Researcher: The target is PurS, a subunit of bacterial phosphoribosylformylglycinamidine synthase, with this sequence: MKKVTVAVALRESILDPQGVAVKGGLVQLGFAGVEEVRIGKRIELLVADETTDAMIHEMCQKLLVNTVMEDYRFDVEEVTTA

The starting design is an 86-residue minibinder: GELSEEEIEKLFNEGQREILEEMMKGDVDDVRESTKKRLKNLREEVKEMVESEDLKELVEEYYDFYSEELEEAMEILREIKALAKR

A model of the two together, with the target as the first chain:
């Protein structure tokens, strides 16, 4: 089995409404030094060993990631029975 | 002339910032409907500034994205307000 970790985030040029809200809350709680908050997604997949990087890109592009608004990267780790 | 993709993005960024500033000043429940209407108006305004179908579709992508993101931001602000009462 392979463990795939996909990190998804808004393109840097796109305003992040959730980040703006969280920043506002942190400043209100007294953390005045918070300049920016960006919120993303971490998606973990467990896939068969024959799953290729190209197939993982396809999963991201077809379903996991809004390719207009978001950037992504992923890491692949082999999972062995201990 | 017709807006570029970069100009569309900037107009949505600017509009969203203004909407979020209003949400943070007021009661989220009081401004929810006016917030949704402002986003819809922004969509229509930007759409009037583009002619190609590709750019109109891009405007729809921004509108759909921000419709969902504004709802999430409103919930965050509501939870922050709840924490302040504890």
């Amino acid at each position: 089995m392979k463990k795939v970790t996909v990190a998804v985030a808004l393109r840097e040029s796109i305003l992040d409404p959730q980040g703006v809200a969280v920043k506002g809350g942190l400043v209100q709680l007294g953390f005045a030094g918070v300049e920016e908050v960006r919120i993303g997604k971490r998606i973990e997949l467990l896939v068969a060993d024959e799953t290729t990087d190209a197939m993982i890109h396809e999963m991201c592009q077809k379903l996991l990631v809004n390719t207009v608004m978001e950037d992504y990267r992923f890491d692949v780790e082999e999972v062995t029975t201990a | 002339g017709e807006l570029s993709e970069e100009e569309i993005e900037k107009l949505f960024n600017e509009g969203q910032r203004e909407i979020l500033e209003e949400m943070m000043k007021g009661d989220v429940d009081d401004v929810r409907e006016s917030t949704k209407k402002r986003l819809k108006n922004l969509r229509e305004e930007v759409k009037e500034m583009v002619e190609s179908e590709d750019l109109k579709e891009l405007v729809e992508e921004y509108y759909d994205f921000y419709s969902e993101e504004l709802e999430e931001a409103m919930e965050i602000l509501r939870e922050i307000k709840a924490l302040a009462k504890r």

How does it sit?

Modeller: Its first and third helices lie against a target loop and the helix that follows. On binder helix 1, Glu9 forms a salt bridge with target Arg11, Asn13 hydrogen-bonds to the loop's backbone, and Leu20 and Met24 rest on target Val20. On helix 3, Tyr62 and Phe65 meet target Met69, Tyr66 reaches the loop, and Ile76, Leu77 and Ile80 follow the target helix. All structures and verdicts on binding here come from computed predictions, with nothing measured.

Researcher: Take the binder mutations Glu53Pro, Ile80Val and Ala84Leu, all in helix 3. Glu53 has no regular partner, Ile80 lies on target Gly25, and Ala84 grazes target Gln28. What are they likely to do to binding?

Modeller: Likely enhance it, making this the best design so far. Leu84 covers target Gln28 and Leu29, Val80 stays on Gly25, and Pro53 makes no lasting contact. Extra nonpolar coverage from the leucine is a plausible cause, but the three effects can't be separated.

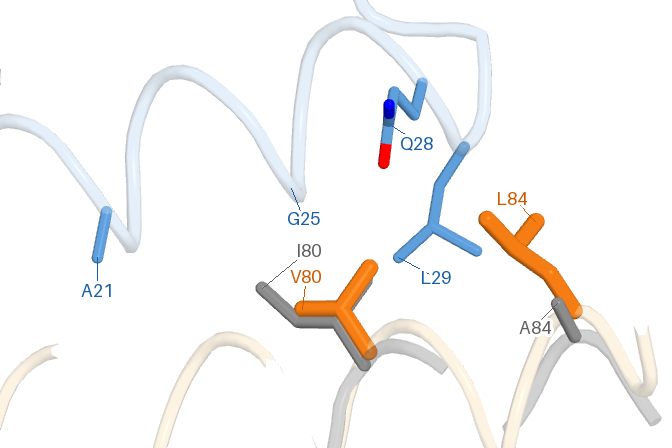
Ile80Val and Ala84Leu near target Gly25, Gln28 and Leu29, with old side chains gray, new ones orange and target residues blue. Dashes in these pictures mark polar contacts in a single prediction; the text follows the consensus of the predictions, so the two can differ.

Researcher: Building on that, consider Arg17Leu and Lys47Met. Arg17 leans on target Leu15, while Lys47, in helix 2, has no steady target contact. Would you keep this design or drop it?

Modeller: Either way; predicted binding hardly shifts, so the best design so far stands. Leu17 still meets target Leu15, Met47 finds no partner, and binder Leu83 picks up target Leu29. Leucine may just replace what arginine's hydrocarbon stem provides.

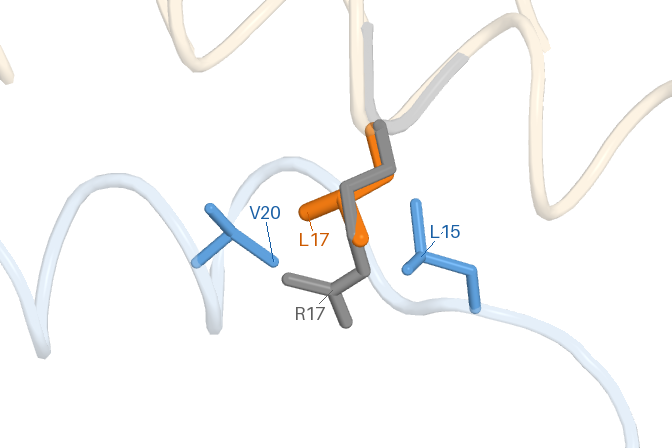
Arg17Leu beside target Leu15 and Val20.

Researcher: Tyr66 hydrogen-bonds to the backbone of target Leu15 and lies against target Pro17. How would you describe the impact of Tyr66His?

Modeller: Strongly negative, most likely. The prediction yields no reliable pose, so there are no new contacts to describe. Histidine is shorter and more polar, and presumably can't both reach that backbone and cover the proline.

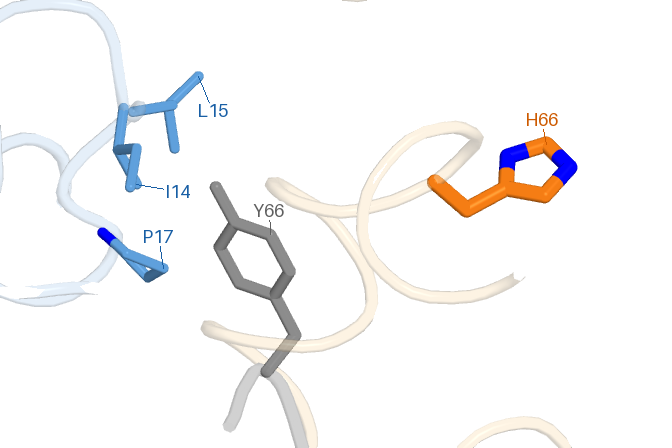
Tyr66His, laid onto the earlier design's pose, with target Ile14, Leu15 and Pro17.

Researcher: Leu20, in helix 1, nestles against target Pro17 and Val20. Is Leu20Tyr better, worse or a tie?

Modeller: Far worse in the prediction, with no trustworthy placement of the binder. My inference is that a broad, rigid ring with a polar tip fits poorly in a nonpolar space that suits leucine.

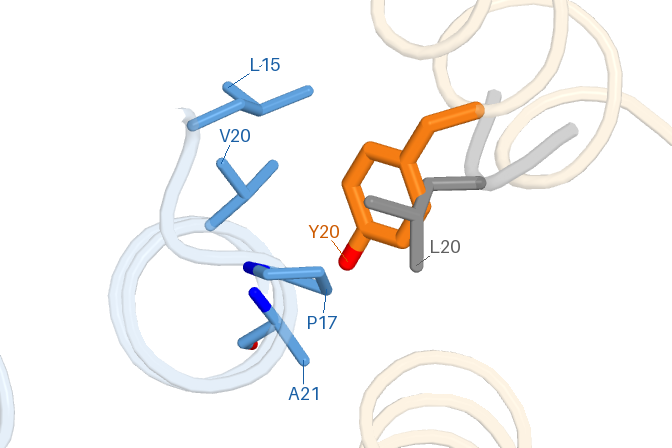
Leu20Tyr among target Leu15, Pro17, Val20 and Ala21.

Researcher: Back to Arg17, which rests on target Leu15. Is Arg17Met likely to hurt the interaction?

Modeller: No, the predicted interaction stays about the same, and arginine remains. Met17 touches target Val20 as well as Leu15, without evident benefit. Arginine, leucine and methionine all offer hydrocarbon to Leu15, which may be enough here.

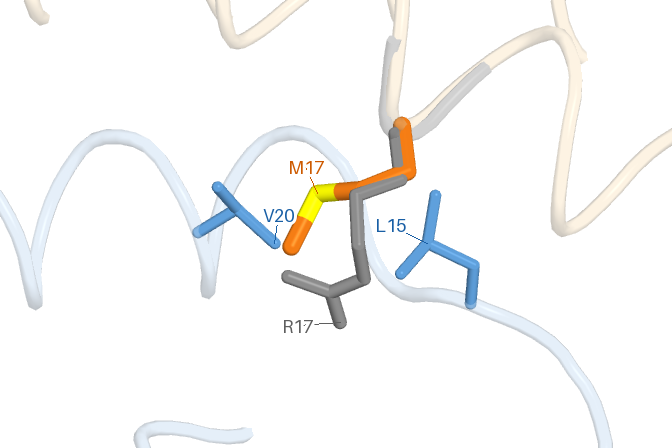
Arg17Met beside target Leu15 and Val20.

Researcher: In helix 3, Glu72 touches target Gln18 and Glu79 has no settled partner. In which direction do Glu72Lys and Glu79Arg push binding?

Modeller: Upward, by prediction, and both carry forward. Lys72 still touches target Gln18, and Arg79 stays unpaired. Binder Leu83 gains target Leu29, while binder Glu69 stops packing against Gln18 but keeps its hydrogen bond there. These contacts don't explain much. Replacing two acids with bases may suit a target that is acidic overall, but neither mutation is tested alone.

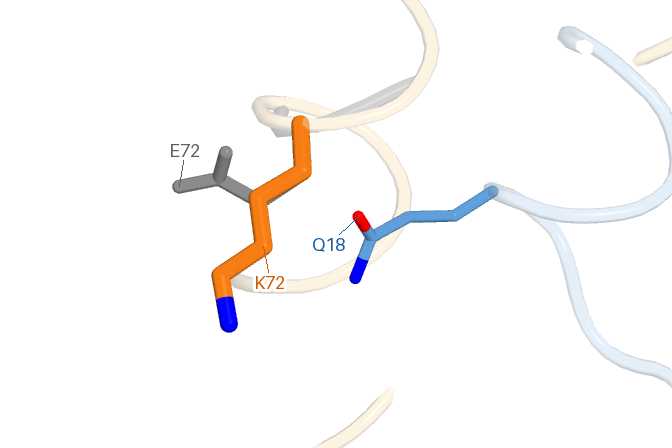
Glu72Lys next to target Gln18.

Researcher: Phe65, in helix 3, spans target Leu10 and Met69. What is Phe65Asn likely to do to binding?

Modeller: Likely diminish it. Asn65 holds on to target Met69 but loses Leu10. A small polar amide is probably a poor substitute for a ring that bridges two greasy side chains.

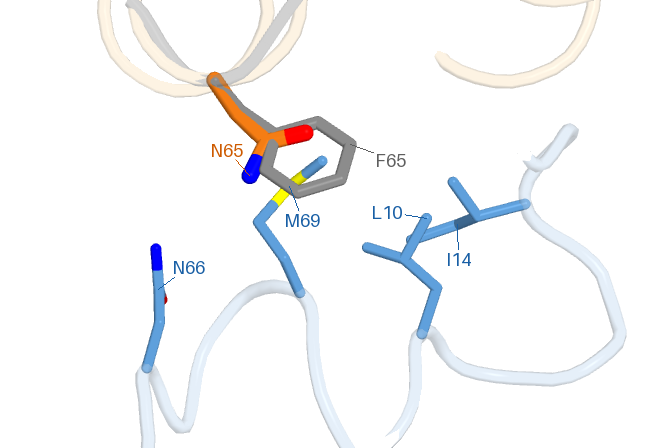
Phe65Asn with target Leu10, Ile14, Asn66 and Met69.

Researcher: Now Leu20Phe with Glu61Arg. Leu20 sits on target Pro17 and Val20, and Glu61, in helix 3, on target Val68. Keep or drop?

Modeller: Drop it; predicted binding suffers badly. Phe20 retains both partners, and Arg61 keeps target Val68 and adds a hydrogen bond to target Asn66, but binder Met24 comes off target Val20. The ring may disturb nearby packing, consistent with the tyrosine result, though the arginine could share the blame.

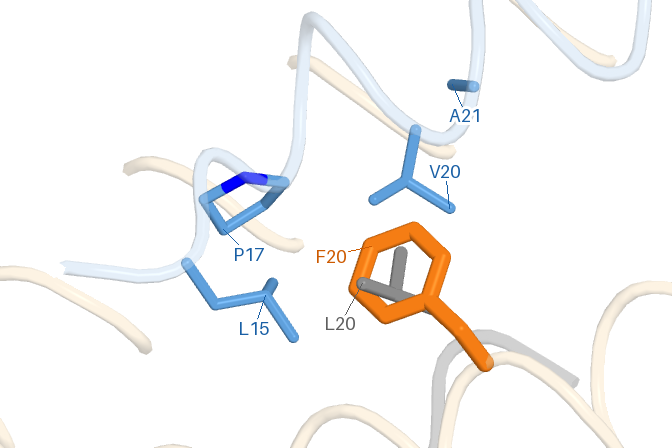
Leu20Phe among target Leu15, Pro17, Val20 and Ala21.

Researcher: Phe65 covers target Leu10 and Met69. Glu69 touches target Pro17, hydrogen-bonds to target Gln18 and sits near the like charge of target Asp16. Leu83 rests on target Leu29. What is the impact of Phe65Tyr, Glu69Pro and Leu83Lys?

Modeller: Heavily negative, most likely. Tyr65 keeps both contacts, Pro69 retains only target Pro17, and Lys83 scarcely reaches Leu29. The charge repulsion goes, but so does the hydrogen bond. Proline within a helix tends to distort it, making it a natural suspect, although nothing isolates it.

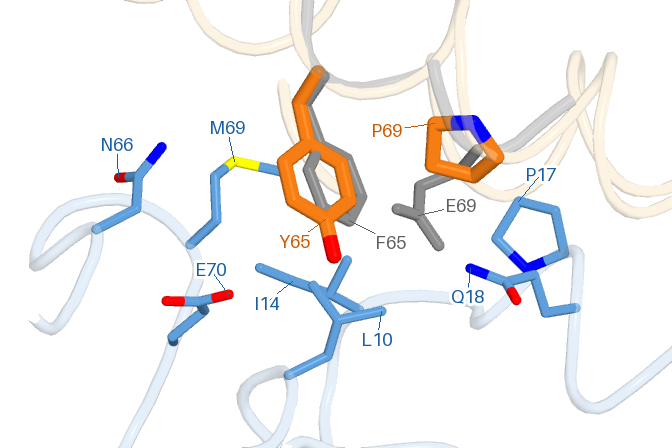
Phe65Tyr and Glu69Pro with target Leu10, Pro17, Gln18 and Met69.

Researcher: Met24, in helix 1, lies on target Val20, and Leu70, in helix 3, just brushes target Pro17. Are Met24Trp and Leu70Met better, worse or a tie?

Modeller: Worse, as modelled. Trp24 leaves target Val20 for target Gly24, Gly25 and Gln28, while Met70 remains marginal. Two glycines and a polar residue may be a poor trade for valine's nonpolar surface, though a cost from Met70 can't be excluded.

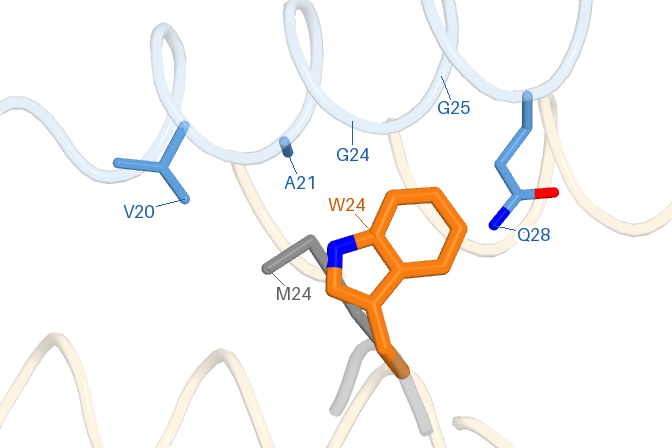
Met24Trp along target Val20, Gly24, Gly25 and Gln28.

Researcher: Gln16, in helix 1, makes only glancing contact with target Leu15. Is Gln16Val likely to hurt the interaction?

Modeller: No, it is predicted to help, and this becomes the best design so far. Val16 sits properly against target Leu15. As the only mutation, it earns the credit, probably because a compact nonpolar side chain shields that leucine from water better than glutamine does.

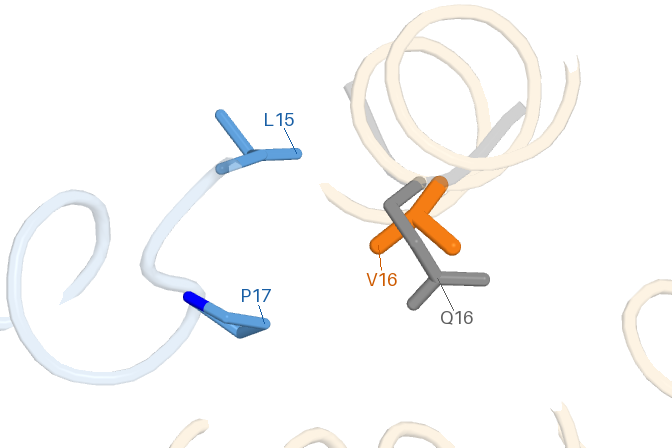
Gln16Val near target Leu15 and Pro17.

Researcher: Tyr66 bonds to target Leu15's backbone and covers target Pro17, and Leu84 lies across target Gln28 and Leu29. Which way do Tyr66Arg and Leu84Arg push binding?

Modeller: Sharply downward in the prediction. Arg66 keeps the backbone bond but swaps Pro17 for target Met69. Arg84 touches and hydrogen-bonds to Gln28 but abandons Leu29. Binder Leu58 and Tyr62 replace Glu61 on target Val68, binder Phe65 gains target Asn66, and binder Val16 loses Leu15. Hydrogen bonds apparently can't make up for the lost nonpolar packing, though each arginine's share is unknown.

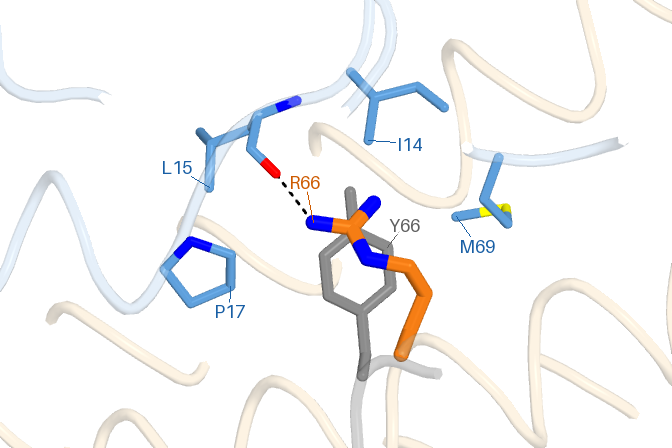
Tyr66Arg with target Ile14, Leu15, Pro17 and Met69.

Researcher: Val16 rests on target Leu15, Leu20 on target Pro17 and Val20, and Leu77 on target Ala21. What are Val16Glu, Leu20Phe and Leu77Ala likely to do to binding?

Modeller: Likely diminish it greatly. Glu16 hardly meets Leu15, Ala77 has no lasting contact, and Phe20 keeps its partners. Binder Met24 again leaves Val20, now for target Ala21 and Gln28, and binder Asn13 and Glu61 lose packing too. Removing two nonpolar contacts while adding bulk could hurt in several ways at once.

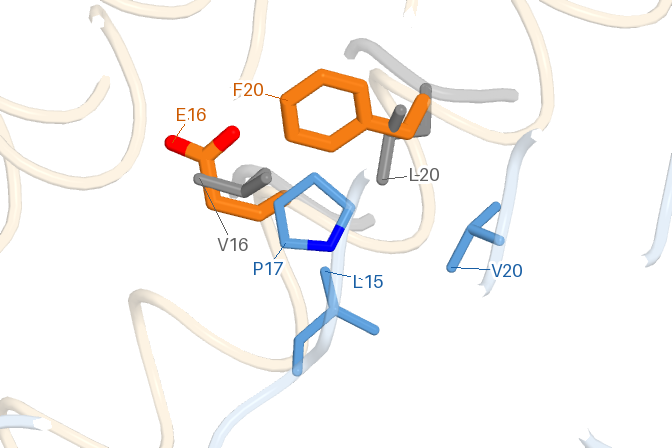
Leu20Phe and Val16Glu beside target Leu15, Pro17 and Val20.

Researcher: Consider Asn13Lys, Leu20Val and Glu69Phe. Asn13 bonds to the backbone of target Ser13 and Leu15, Leu20 touches target Pro17 and Val20, and Glu69 meets Pro17 and bonds to target Gln18. Keep or drop?

Modeller: Drop it; expected binding falls steeply. Lys13 only skims the loop, losing both backbone bonds. Binder Val20 keeps leucine's partners, and Phe69 lies on Pro17 and Gln18 without the hydrogen bond. Binder Tyr62 also loses its bond to target Arg11, amid other shifts. The loss of these polar anchors may be responsible, but I can't single out one mutation.

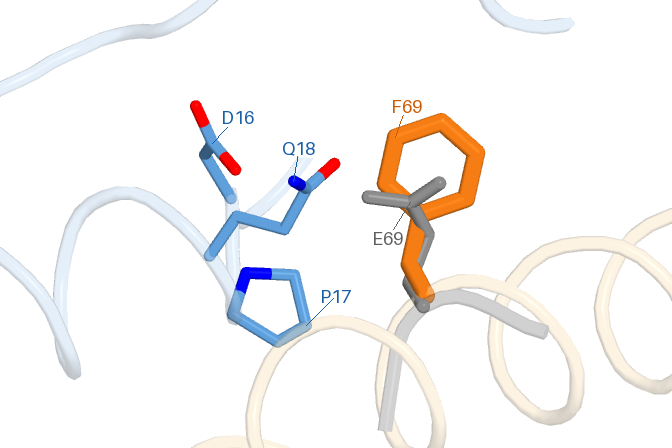
Glu69Phe near target Asp16, Pro17 and Gln18.

Researcher: How would you describe the impact of Leu20Ala alone, given leucine's contacts with target Pro17 and Val20?

Modeller: Negative, most likely, though less severe than tyrosine. Ala20 reaches only target Val20. Binder Met24 slides to target Ala21 and Gly24, and binder Glu9 and Glu61 lose some packing. Alanine probably underfills a space that rings overfill, and valine's design also fares poorly, so leucine's size and shape seem well matched.

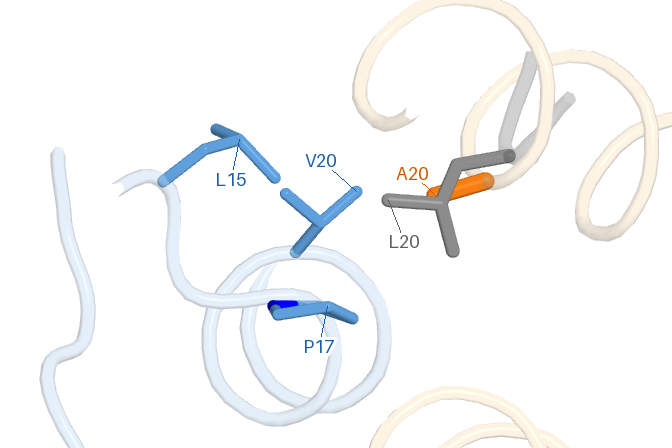
Leu20Ala with target Leu15, Pro17 and Val20.

Researcher: Glu61 touches target Val68. Tyr62 bonds to target Arg11 and rests on target Met69. Tyr66 engages target Leu15 and Pro17. Are Glu61Ala, Tyr62Lys and Tyr66Lys better, worse or a tie?

Modeller: Predicted to be far worse, and no dependable pose emerges. Two rings and their hydroxyls disappear together, and the added positive charge could repel target Arg11. That fits the other losses on replacing Tyr66, without proving which mutation matters most.

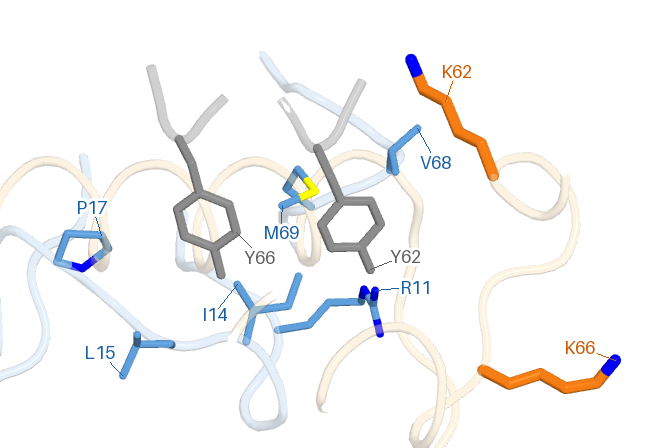
Tyr62Lys and Tyr66Lys, laid onto the earlier design's pose, with target Arg11, Leu15, Pro17 and Met69.

Researcher: Which design comes out best overall?

Modeller: The one combining Gln16Val, Glu53Pro, Glu72Lys, Glu79Arg, Ile80Val and Ala84Leu. It is predicted to bind far better than the start, with a confidently modelled interface. Its sequence is: GELSEEEIEKLFNEGVREILEEMMKGDVDDVRESTKKRLKNLREEVKEMVESPDLKELVEEYYDFYSEELEKAMEILRRVKALLKR

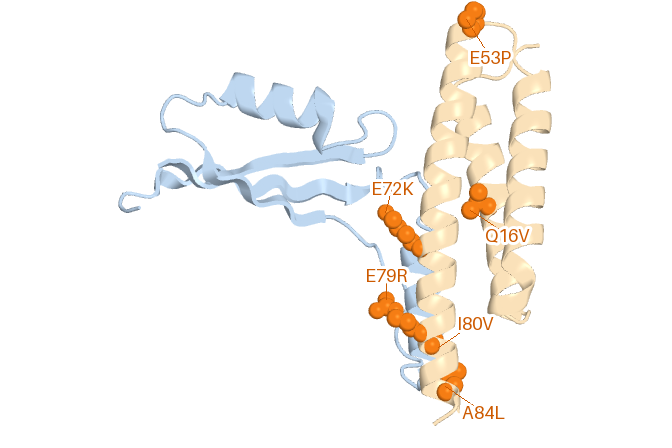
The whole final complex, with the target pale blue, the binder pale orange and side chains that differ from the start as orange spheres.

Researcher: So what does this target want from a binder?

Modeller: The predictions favor close nonpolar packing around target Leu15, Pro17 and Val20, with hydrogen bonds to the neighboring loop. On the binder, the clearest preferences are leucine at 20, tyrosine at 66, a nonpolar ring at 65 for target Leu10 and Met69, and valine over glutamine at 16. Position 17 accepts arginine, leucine or methionine.

Evidence from combined mutations is less certain, but supports keeping Asn13, Tyr62 and Glu69 for hydrogen bonding, Met24 and Leu77 for packing, leucines at 83 and 84 against target Leu29, and basic residues at 72 and 79. The predictions argue against rings or small side chains at 20, proline in the contacting stretch of helix 3, and giving up nonpolar contacts for charged groups, even when those bring a new hydrogen bond.